# Editing a nanobody against Cas2

The target was the CRISPR-associated endoribonuclease Cas2 from Alphaproteobacteria.

Target sequence: MWVWALFDLPVLTKIERKNASQFRNDLLDLGFQMVQFSVYLRHAYSKEKADAIAAKVGACVPESGHVQVLFFTDRQYQLTQSYHGKATSGPTREKPDQLTLF

Starting nanobody sequence: QVQLVESGGGLVQAGGSLRLSCAASGATVSDYYMTWFRQAPGKEREFVAAVEAYGDSTTYLPSVKGRFTISRDNAKNTVYLQMSSLKPEDTAVYYCGGQDSSTPPILGGKEYWGQGTQVTVSS

Computed backbone of the complex, before any changes:
Amino acid sequence: MWVWALFDLPVLTKIERKNASQFRNDLLDLGFQMVQFSVYLRHAYSKEKADAIAAKVGACVPESGHVQVLFFTDRQYQLTQSYHGKATSGPTREKPDQLTLF
Amino acid sequence: QVQLVESGGGLVQAGGSLRLSCAASGATVSDYYMTWFRQAPGKEREFVAAVEAYGDSTTYLPSVKGRFTISRDNAKNTVYLQMSSLKPEDTAVYYCGGQDSSTPPILGGKEYWGQGTQVTVSS
């Protein structure tokens, strides 16, 4: 099961930017990887583990932040389709690998 | 038009150091959430480091904490990745990325990417 954290955090003040960076560090320390600039994901081997991870994410949210946690089965994640504009550059993406650890 | 150009990659022995540069044009790097990602052949891209817009708040992949430092030079409109204690597992193409901080994350805000610079760490 894949656990997705999507967030919108205020970054207008120095304190807010520090809290946003701390939250991102907390997600990485919880084993999430960043797939877009405010979209992080992690695999969980069971629903119980996924729920525990989601609870930990909720505990890390800054006071003025908003976070949504989404759950997908491994099969749903495998069906991911990626599309790119003709003039895009950067890291290439193909079909996401099934649960490549790290 | 926003353009990001990476440089400073190369071949280095394990334990060595490199500094990657990301020069921006068409955008002011202080207004952007600036990132470094890396990608080895046949692998998914991996987040390495980031710095928030308008400040010095940073985020690091746990495996590079203490070895890598992201920084911004607003006068040169350039972002750096200082890499030290390099390991063969750090071998990848390193990409600089940026996003305007005003775009909501779920809407996939405009992402800008460079062409990448190769870093190769020999054992």

All structures and binding effects described here were predicted by computation, and none was measured.

## Candidate 1: Gly97Leu

Binder Gly97 (numbered sequentially along the chain, as throughout) lay in CDR3 and grazed target Phe37. With leucine there, the modelled interface deteriorated, and the starting design remained the baseline. No reliable binding arrangement emerged, possibly because a branched side chain needed more room than the site offered.

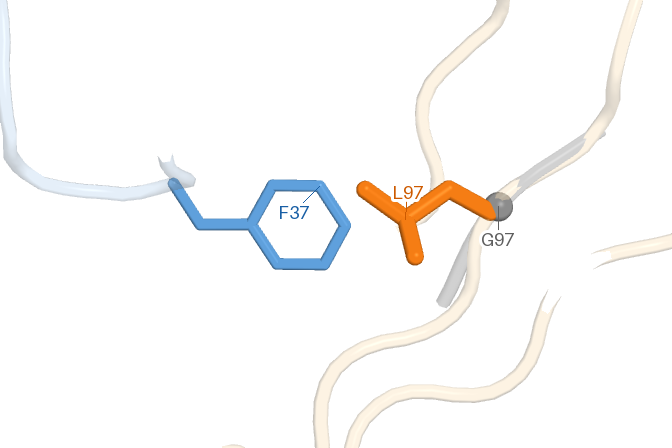
Gly97Leu overlaid on the baseline pose near target Phe37, with the old residue gray, the new one orange and the target blue. In every panel, a dashed line is a polar contact in that particular model; a bond that most other predictions lack is treated as absent in the text.

## Candidate 2: Thr59Asp

In the binder's CDR2, Thr59 rested against Arg24 and Asn25 on a target helix. Aspartate was predicted to be deleterious and was dropped. The complex could not be modelled with confidence. Despite the nearby arginine, a carboxylate may have been a poor substitute for threonine's methyl-bearing surface.

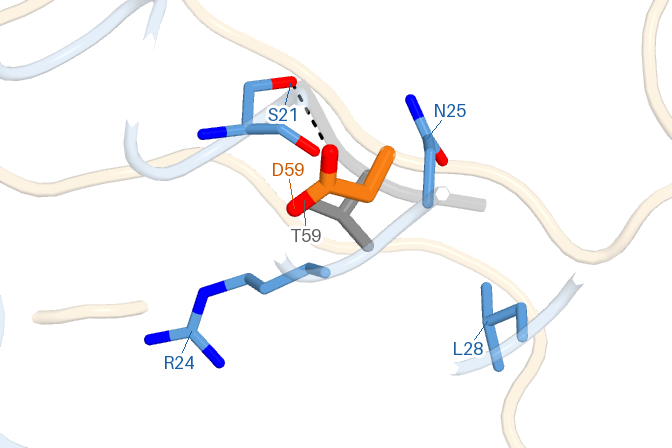
Thr59Asp beside target Ser21, Arg24, Asn25 and Leu28.

## Candidate 3: Pro105Ala and Ile106Pro

These edits moved a proline one step along CDR3. Pro105 had leaned on target Ser38, while Ile106 had no persistent target contact. The predicted effect was positive, and both edits entered the baseline.

Ala105 only brushed target Asp8 and Pro106 found no steady partner, but binder Glu111 gained a hydrogen bond to the backbone of target Phe37. Proline restricts backbone rotation, so relocating it may have reshaped the loop. Neither edit could be credited alone.

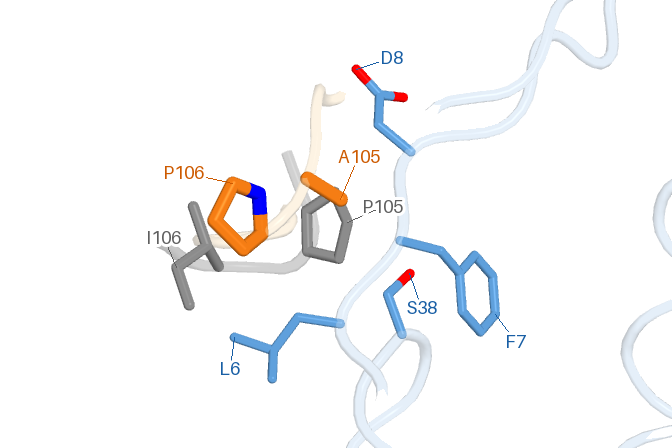
Pro105Ala and Ile106Pro with target Leu6, Phe7, Asp8 and Ser38.

## Candidate 4: Glu111Asp

Glu111 in CDR3 lay against target Phe37 and hydrogen-bonded to its backbone. Shortening it to aspartate was predicted to be severely damaging, so glutamate stayed. The binder's placement became uncertain. Since the charge was unchanged, the likely problem was reach: aspartate is a methylene group shorter.

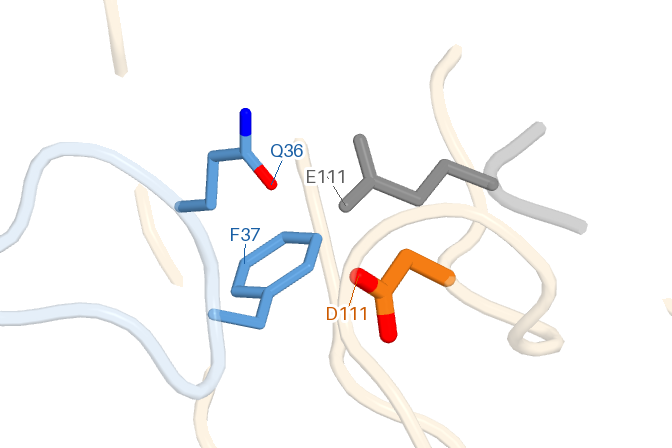
Glu111Asp near target Gln36 and Phe37.

## Candidate 5: Thr58Tyr

Thr58 in CDR2 used its backbone to hydrogen-bond to target Asn25. Tyrosine was predicted to be neutral and was not adopted. That bond survived, although a backbone bond between binder Gly114 and target Gly90 disappeared. A contact made through the main chain probably placed few demands on the side chain.

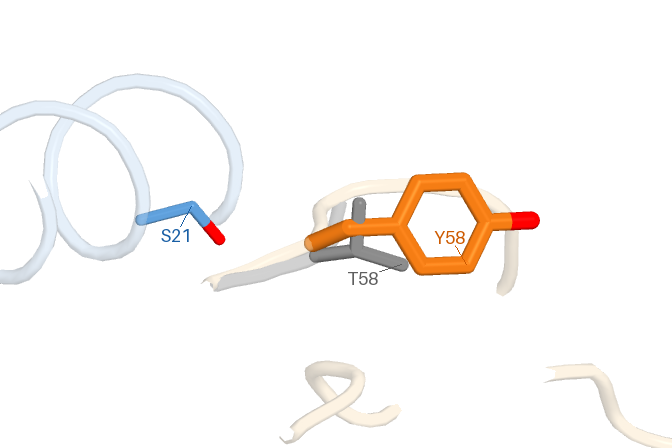
Thr58Tyr with target Ser21.

## Candidate 6: Ser57Asp, Ala105Thr and Glu111Phe

Ser57 in CDR2 hydrogen-bonded to target Ser21 and the backbone of target Lys18. In CDR3, Ala105 grazed target Asp8, and Glu111 engaged target Phe37. The triple variant was expected to be a much weaker binder and was discarded.

It yielded no dependable pose. Phenylalanine cannot make glutamate's side-chain hydrogen bond, a plausible cause given the earlier sensitivity of position 111, but the edits were not separated here.

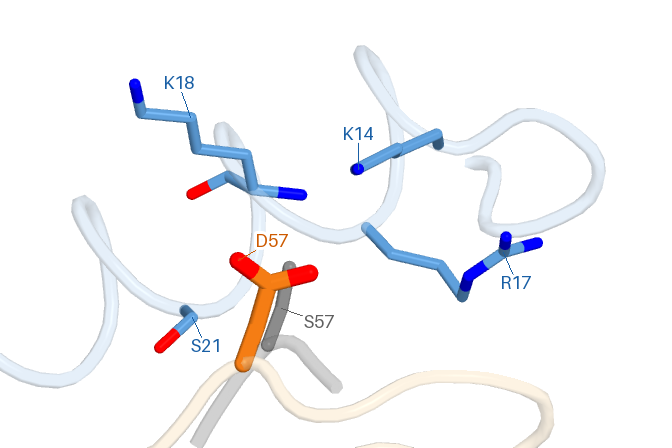
Ser57Asp among target Lys14, Arg17, Lys18 and Ser21.

## Candidate 7: Tyr33Phe

Tyr33 in CDR1 contacted target Arg24, Met34 and Phe37, and also hydrogen-bonded to the arginine. Removing its hydroxyl was predicted to be advantageous, and Phe33 joined the baseline.

The ring still lay against target Arg24 and Phe37, while the hydrogen bond and the Met34 contact were gone. Those losses did not explain the gain. Perhaps partly burying the hydroxyl had cost more in lost hydration than its bond repaid.

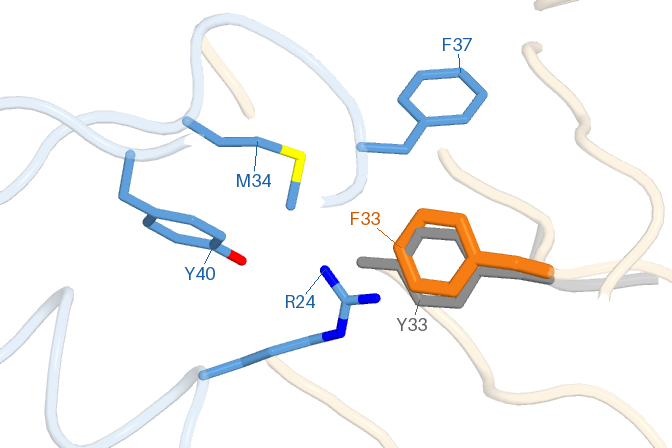
Tyr33Phe with target Arg24, Met34, Phe37 and Tyr40.

## Candidate 8: Gln99Met, Pro104Ile and Ala105Thr

Within CDR3, Gln99 touched target Phe37, Pro104 had no lasting partner, and Ala105 skimmed target Asp8. The modelled interface improved, and all three edits were carried forward.

Met99 and Ile104 both packed against target Phe37, and the Thr105 backbone hydrogen-bonded to target Ser38. Binder Pro106 reached target Phe7, while binder Ser57 lost its bond to target Ser21. A more hydrophobic enclosure for the Phe37 ring probably helped, though each edit's share was unresolved.

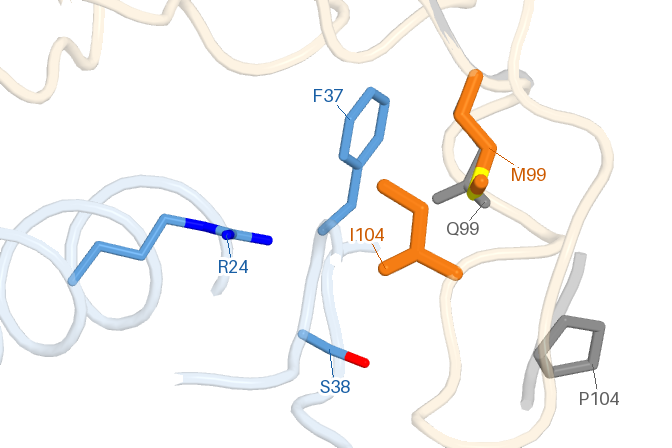
Pro104Ile and Gln99Met near target Arg24, Phe37 and Ser38, with the previous binder overlaid on the new pose.

## Candidate 9: Leu107Phe

Leu107 in CDR3 made no consistent contact with the target. The phenylalanine variant was expected to be a stronger binder and became the baseline. Phe107 met Leu6 on a target strand, and the backbone of binder Pro106 gained a hydrogen bond to target Gln36. The larger ring apparently reached hydrophobic surface that leucine had missed, perhaps settling the loop.

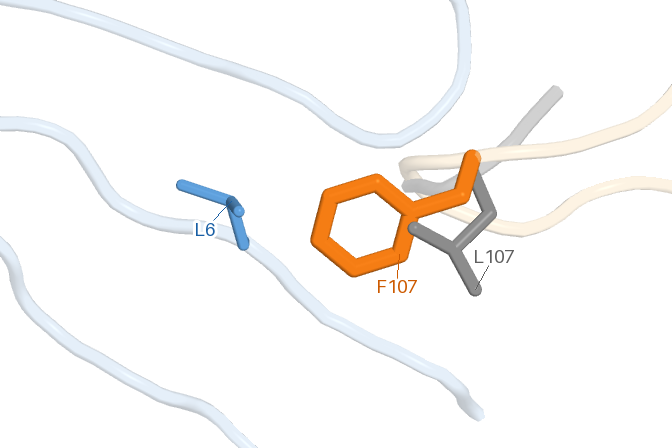
Leu107Phe beside target Leu6.

## Candidate 10: Gly97Ile, Thr105Glu and Pro106Tyr

In CDR3, Gly97 brushed target Phe37, and Thr105 bonded to target Ser38. Pro106 rested on target Leu6 and Phe7 and bonded to target Gln36. Together the edits had a strongly negative predicted effect, leaving the baseline unchanged.

The binder shifted. Tyr106 kept the Leu6 and Phe7 contacts and hydrogen-bonded to target His66, but Ile97 and Glu105 had no steady partners. Despite new packing elsewhere on target Met34 and Phe37, binder Thr35 left target Phe37, and framework Gln39 left target Pro91 and Thr92. Added bulk or the loss of proline's rigidity may have forced the move.

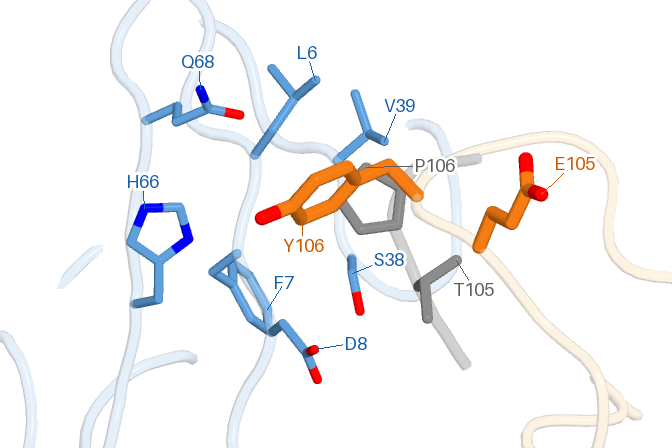
Pro106Tyr and Thr105Glu with target Leu6, Phe7, Asp8, Ser38 and His66.

## Candidate 11: Tyr54Phe, Gly98Ala and Ile104Pro

Tyr54 in CDR2 lay along target Arg17. In CDR3, Ile104 packed against target Phe37, which Gly98 only grazed. The modelled interface deteriorated sharply, and none of the edits was kept.

Phe54 retained its contact and added a backbone hydrogen bond to Arg17, but Ala98 and Pro104 no longer held target Phe37. Although other packing appeared, binder Thr35 also lost that ring, and binder Thr105 and Pro106 lost target Ser38 and Phe7, respectively. A disturbed CDR3 seemed the likeliest cause.

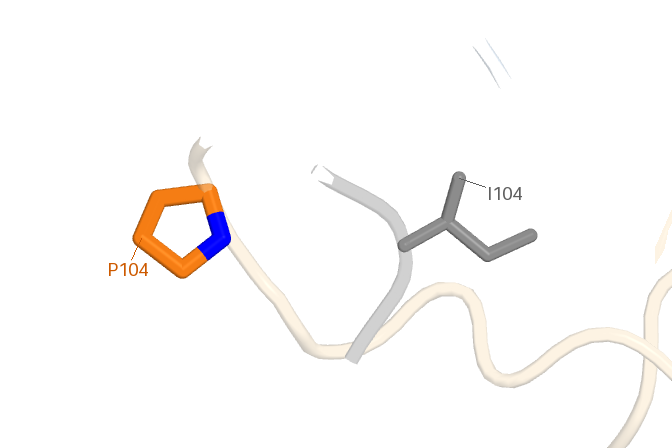
Ile104Pro, with the previous binder overlaid on the new pose and no target residue near enough to draw.

## Candidate 12: Ile104Leu

Binder Ile104, in contact with target Phe37, was exchanged for its isomer. Leucine was predicted to be tolerated, with little overall change, and the baseline kept isoleucine. Leu104 still met the ring. Binder Thr105 and Pro106 lost their backbone hydrogen bonds, while Pro106 picked up contact with target Ser38. Similar hydrophobic bulk appeared sufficient.

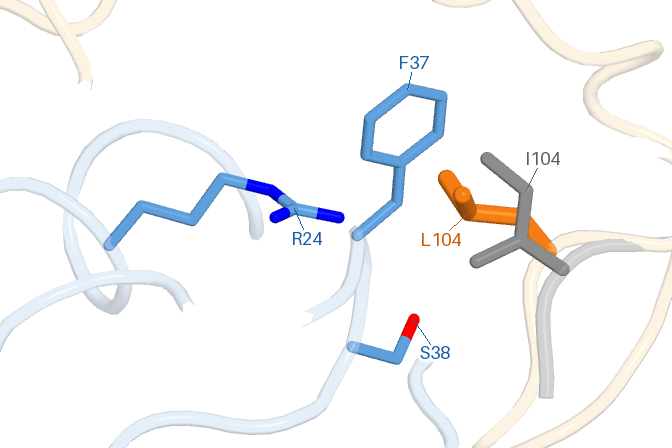
Ile104Leu near target Arg24, Phe37 and Ser38.

## Candidate 13: Ser57Asp

By now, binder Ser57 only skimmed target Arg17, Lys18 and Ser21. On its own, aspartate was predicted to be neutral, and it was not retained. Asp57 settled against the two basic residues, while binder Glu52 lost its packing on target Arg17, so the changes may have cancelled. This suggested that the other edits had driven the outcome of candidate 6, although the baseline differed.

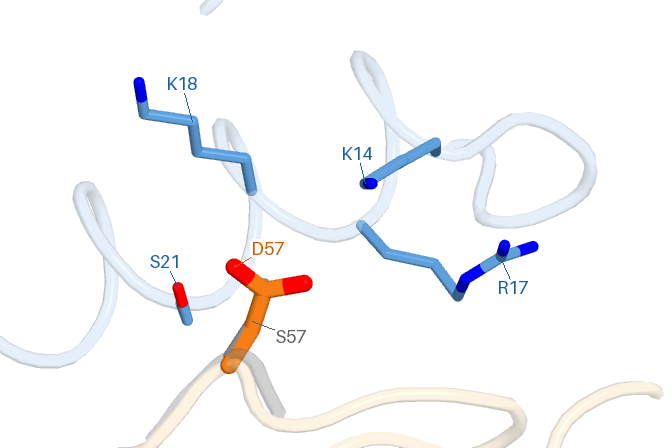
Ser57Asp beside target Lys14, Arg17, Lys18 and Ser21.

## Candidate 14: Ile104Ala

This edit trimmed binder Ile104, which leaned on target Phe37, to a methyl side chain. It was predicted to be highly deleterious and was rejected.

Ala104 still touched the ring. Binder Thr105 and Pro106 lost their backbone bonds, while contacts with target Met34 and Ser21 returned elsewhere. Leucine had shed the same bonds without penalty, so reduced hydrophobic volume was the more convincing explanation.

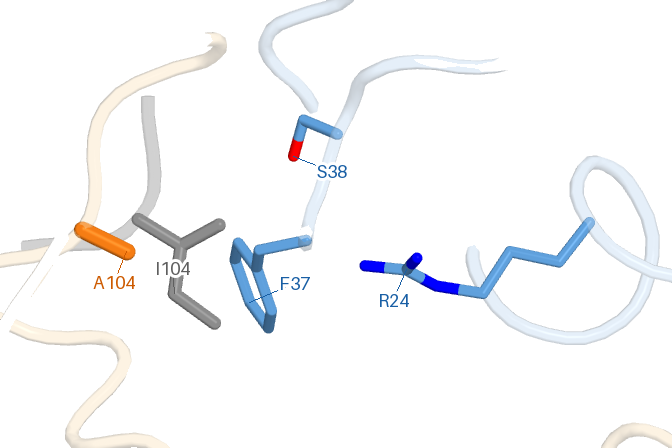
Ile104Ala with target Arg24, Phe37 and Ser38.

## Candidate 15: Thr35Met, Ile104Val and Phe107Tyr

Thr35 in CDR1 and Ile104 in CDR3 both contacted target Phe37, and binder Phe107 rested on target Leu6. This candidate was expected to be a weaker binder, so the baseline stood.

Val104 stayed on the ring, but Met35 merely grazed target Met34, and Tyr107 traded Leu6 for a faint touch on target Gln36. Binder Pro106 also left Leu6, and both it and Thr105 lost their backbone bonds, though binder Ser57 regained its own. Any of the edits could have loosened the hydrophobic fit.

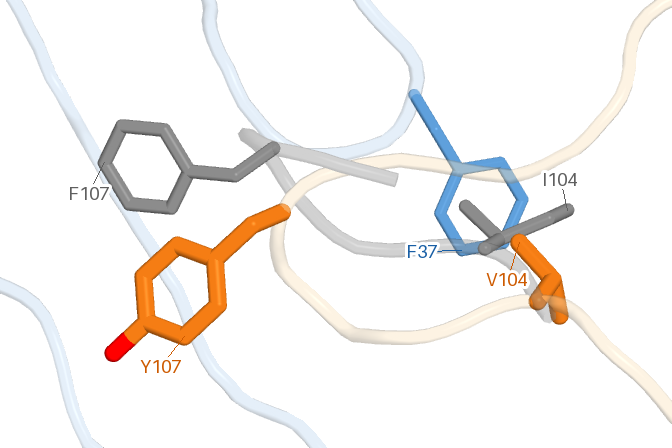
Ile104Val and Phe107Tyr with target Phe37, the previous binder overlaid on the new pose.

## Candidate 16: Gly98Val

Gly98 in CDR3 made only glancing contact with target Phe37. The predicted effect of valine was strongly negative, and glycine remained. Val98 packed no better, while binder Ile104 lost the ring and binder Pro106 lost target Phe7 and Gln36. Framework Glu44 gained contact with target Arg93. Valine's bulk or its stiffer backbone probably displaced the loop.

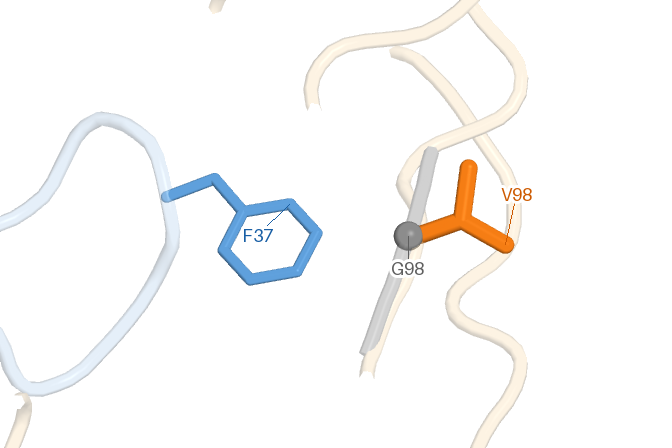
Gly98Val near target Phe37.

## Candidate 17: Phe33Val

Phe33 in CDR1 lay against target Arg24 and Phe37. Valine was predicted to be very damaging and was not kept. No trustworthy pose was obtained. Presumably a short, branched side chain could not span both partners as an aromatic ring had.

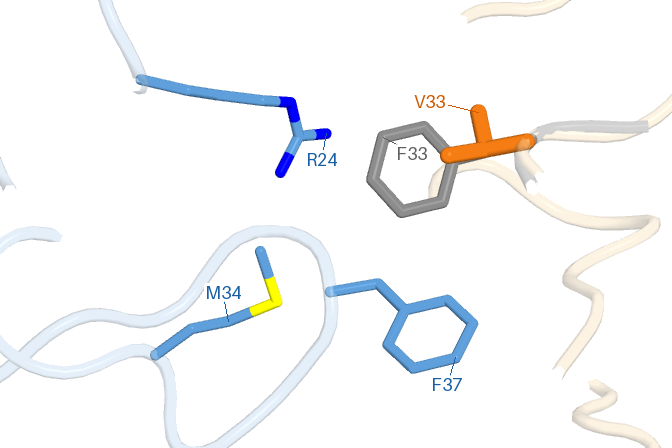
Phe33Val overlaid on the baseline pose with target Arg24, Met34 and Phe37.

## The final design

Candidate 9 was the best overall, carrying Tyr33Phe, Gln99Met, Pro104Ile, Pro105Thr (by way of alanine), Ile106Pro and Leu107Phe. Its interface was modelled with confidence, and it was expected to be a much stronger binder than the starting design.

Final sequence: QVQLVESGGGLVQAGGSLRLSCAASGATVSDYFMTWFRQAPGKEREFVAAVEAYGDSTTYLPSVKGRFTISRDNAKNTVYLQMSSLKPEDTAVYYCGGMDSSTITPFGGKEYWGQGTQVTVSS

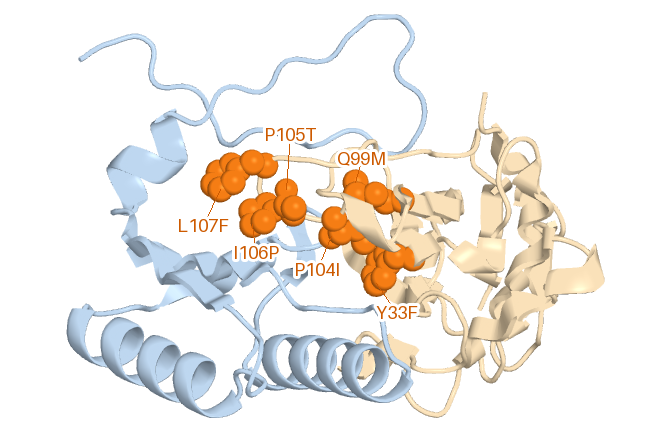
The final complex, with Cas2 pale blue, the nanobody pale orange and the side chains that differ from the start as orange spheres.

## What this target wants from a binder

The predictions favored a largely hydrophobic enclosure around target Phe37, built from binder Phe33, Thr35, Met99, Ile104, Glu111 and Trp113. Position 33 did best with an aromatic ring lacking a hydroxyl, 104 with isoleucine or leucine, and 111 with glutamate's reach. Nearby, binder Pro106 and Phe107 covered target Leu6, with the proline also meeting target Phe7.

CDR2 held the target helix, through a salt bridge from binder Glu52 to target Arg24 and packing by binder Tyr54 and Thr59. Positions 57 and 58 tolerated the single edits tried. In the framework, the binder's own Phe37 and Phe47 met target Met34, and binder Gln39, Arg45, Tyr95 and Trp113 gathered around target Pro91, though none of these was varied.

The predictions disfavored small side chains at binder positions 33 and 104, aspartate at 59 or 111, and bulky replacements for Gly97 or Gly98. Those glycines scarcely touched Cas2, yet they probably allowed CDR3 to bring its hydrophobic residues into place.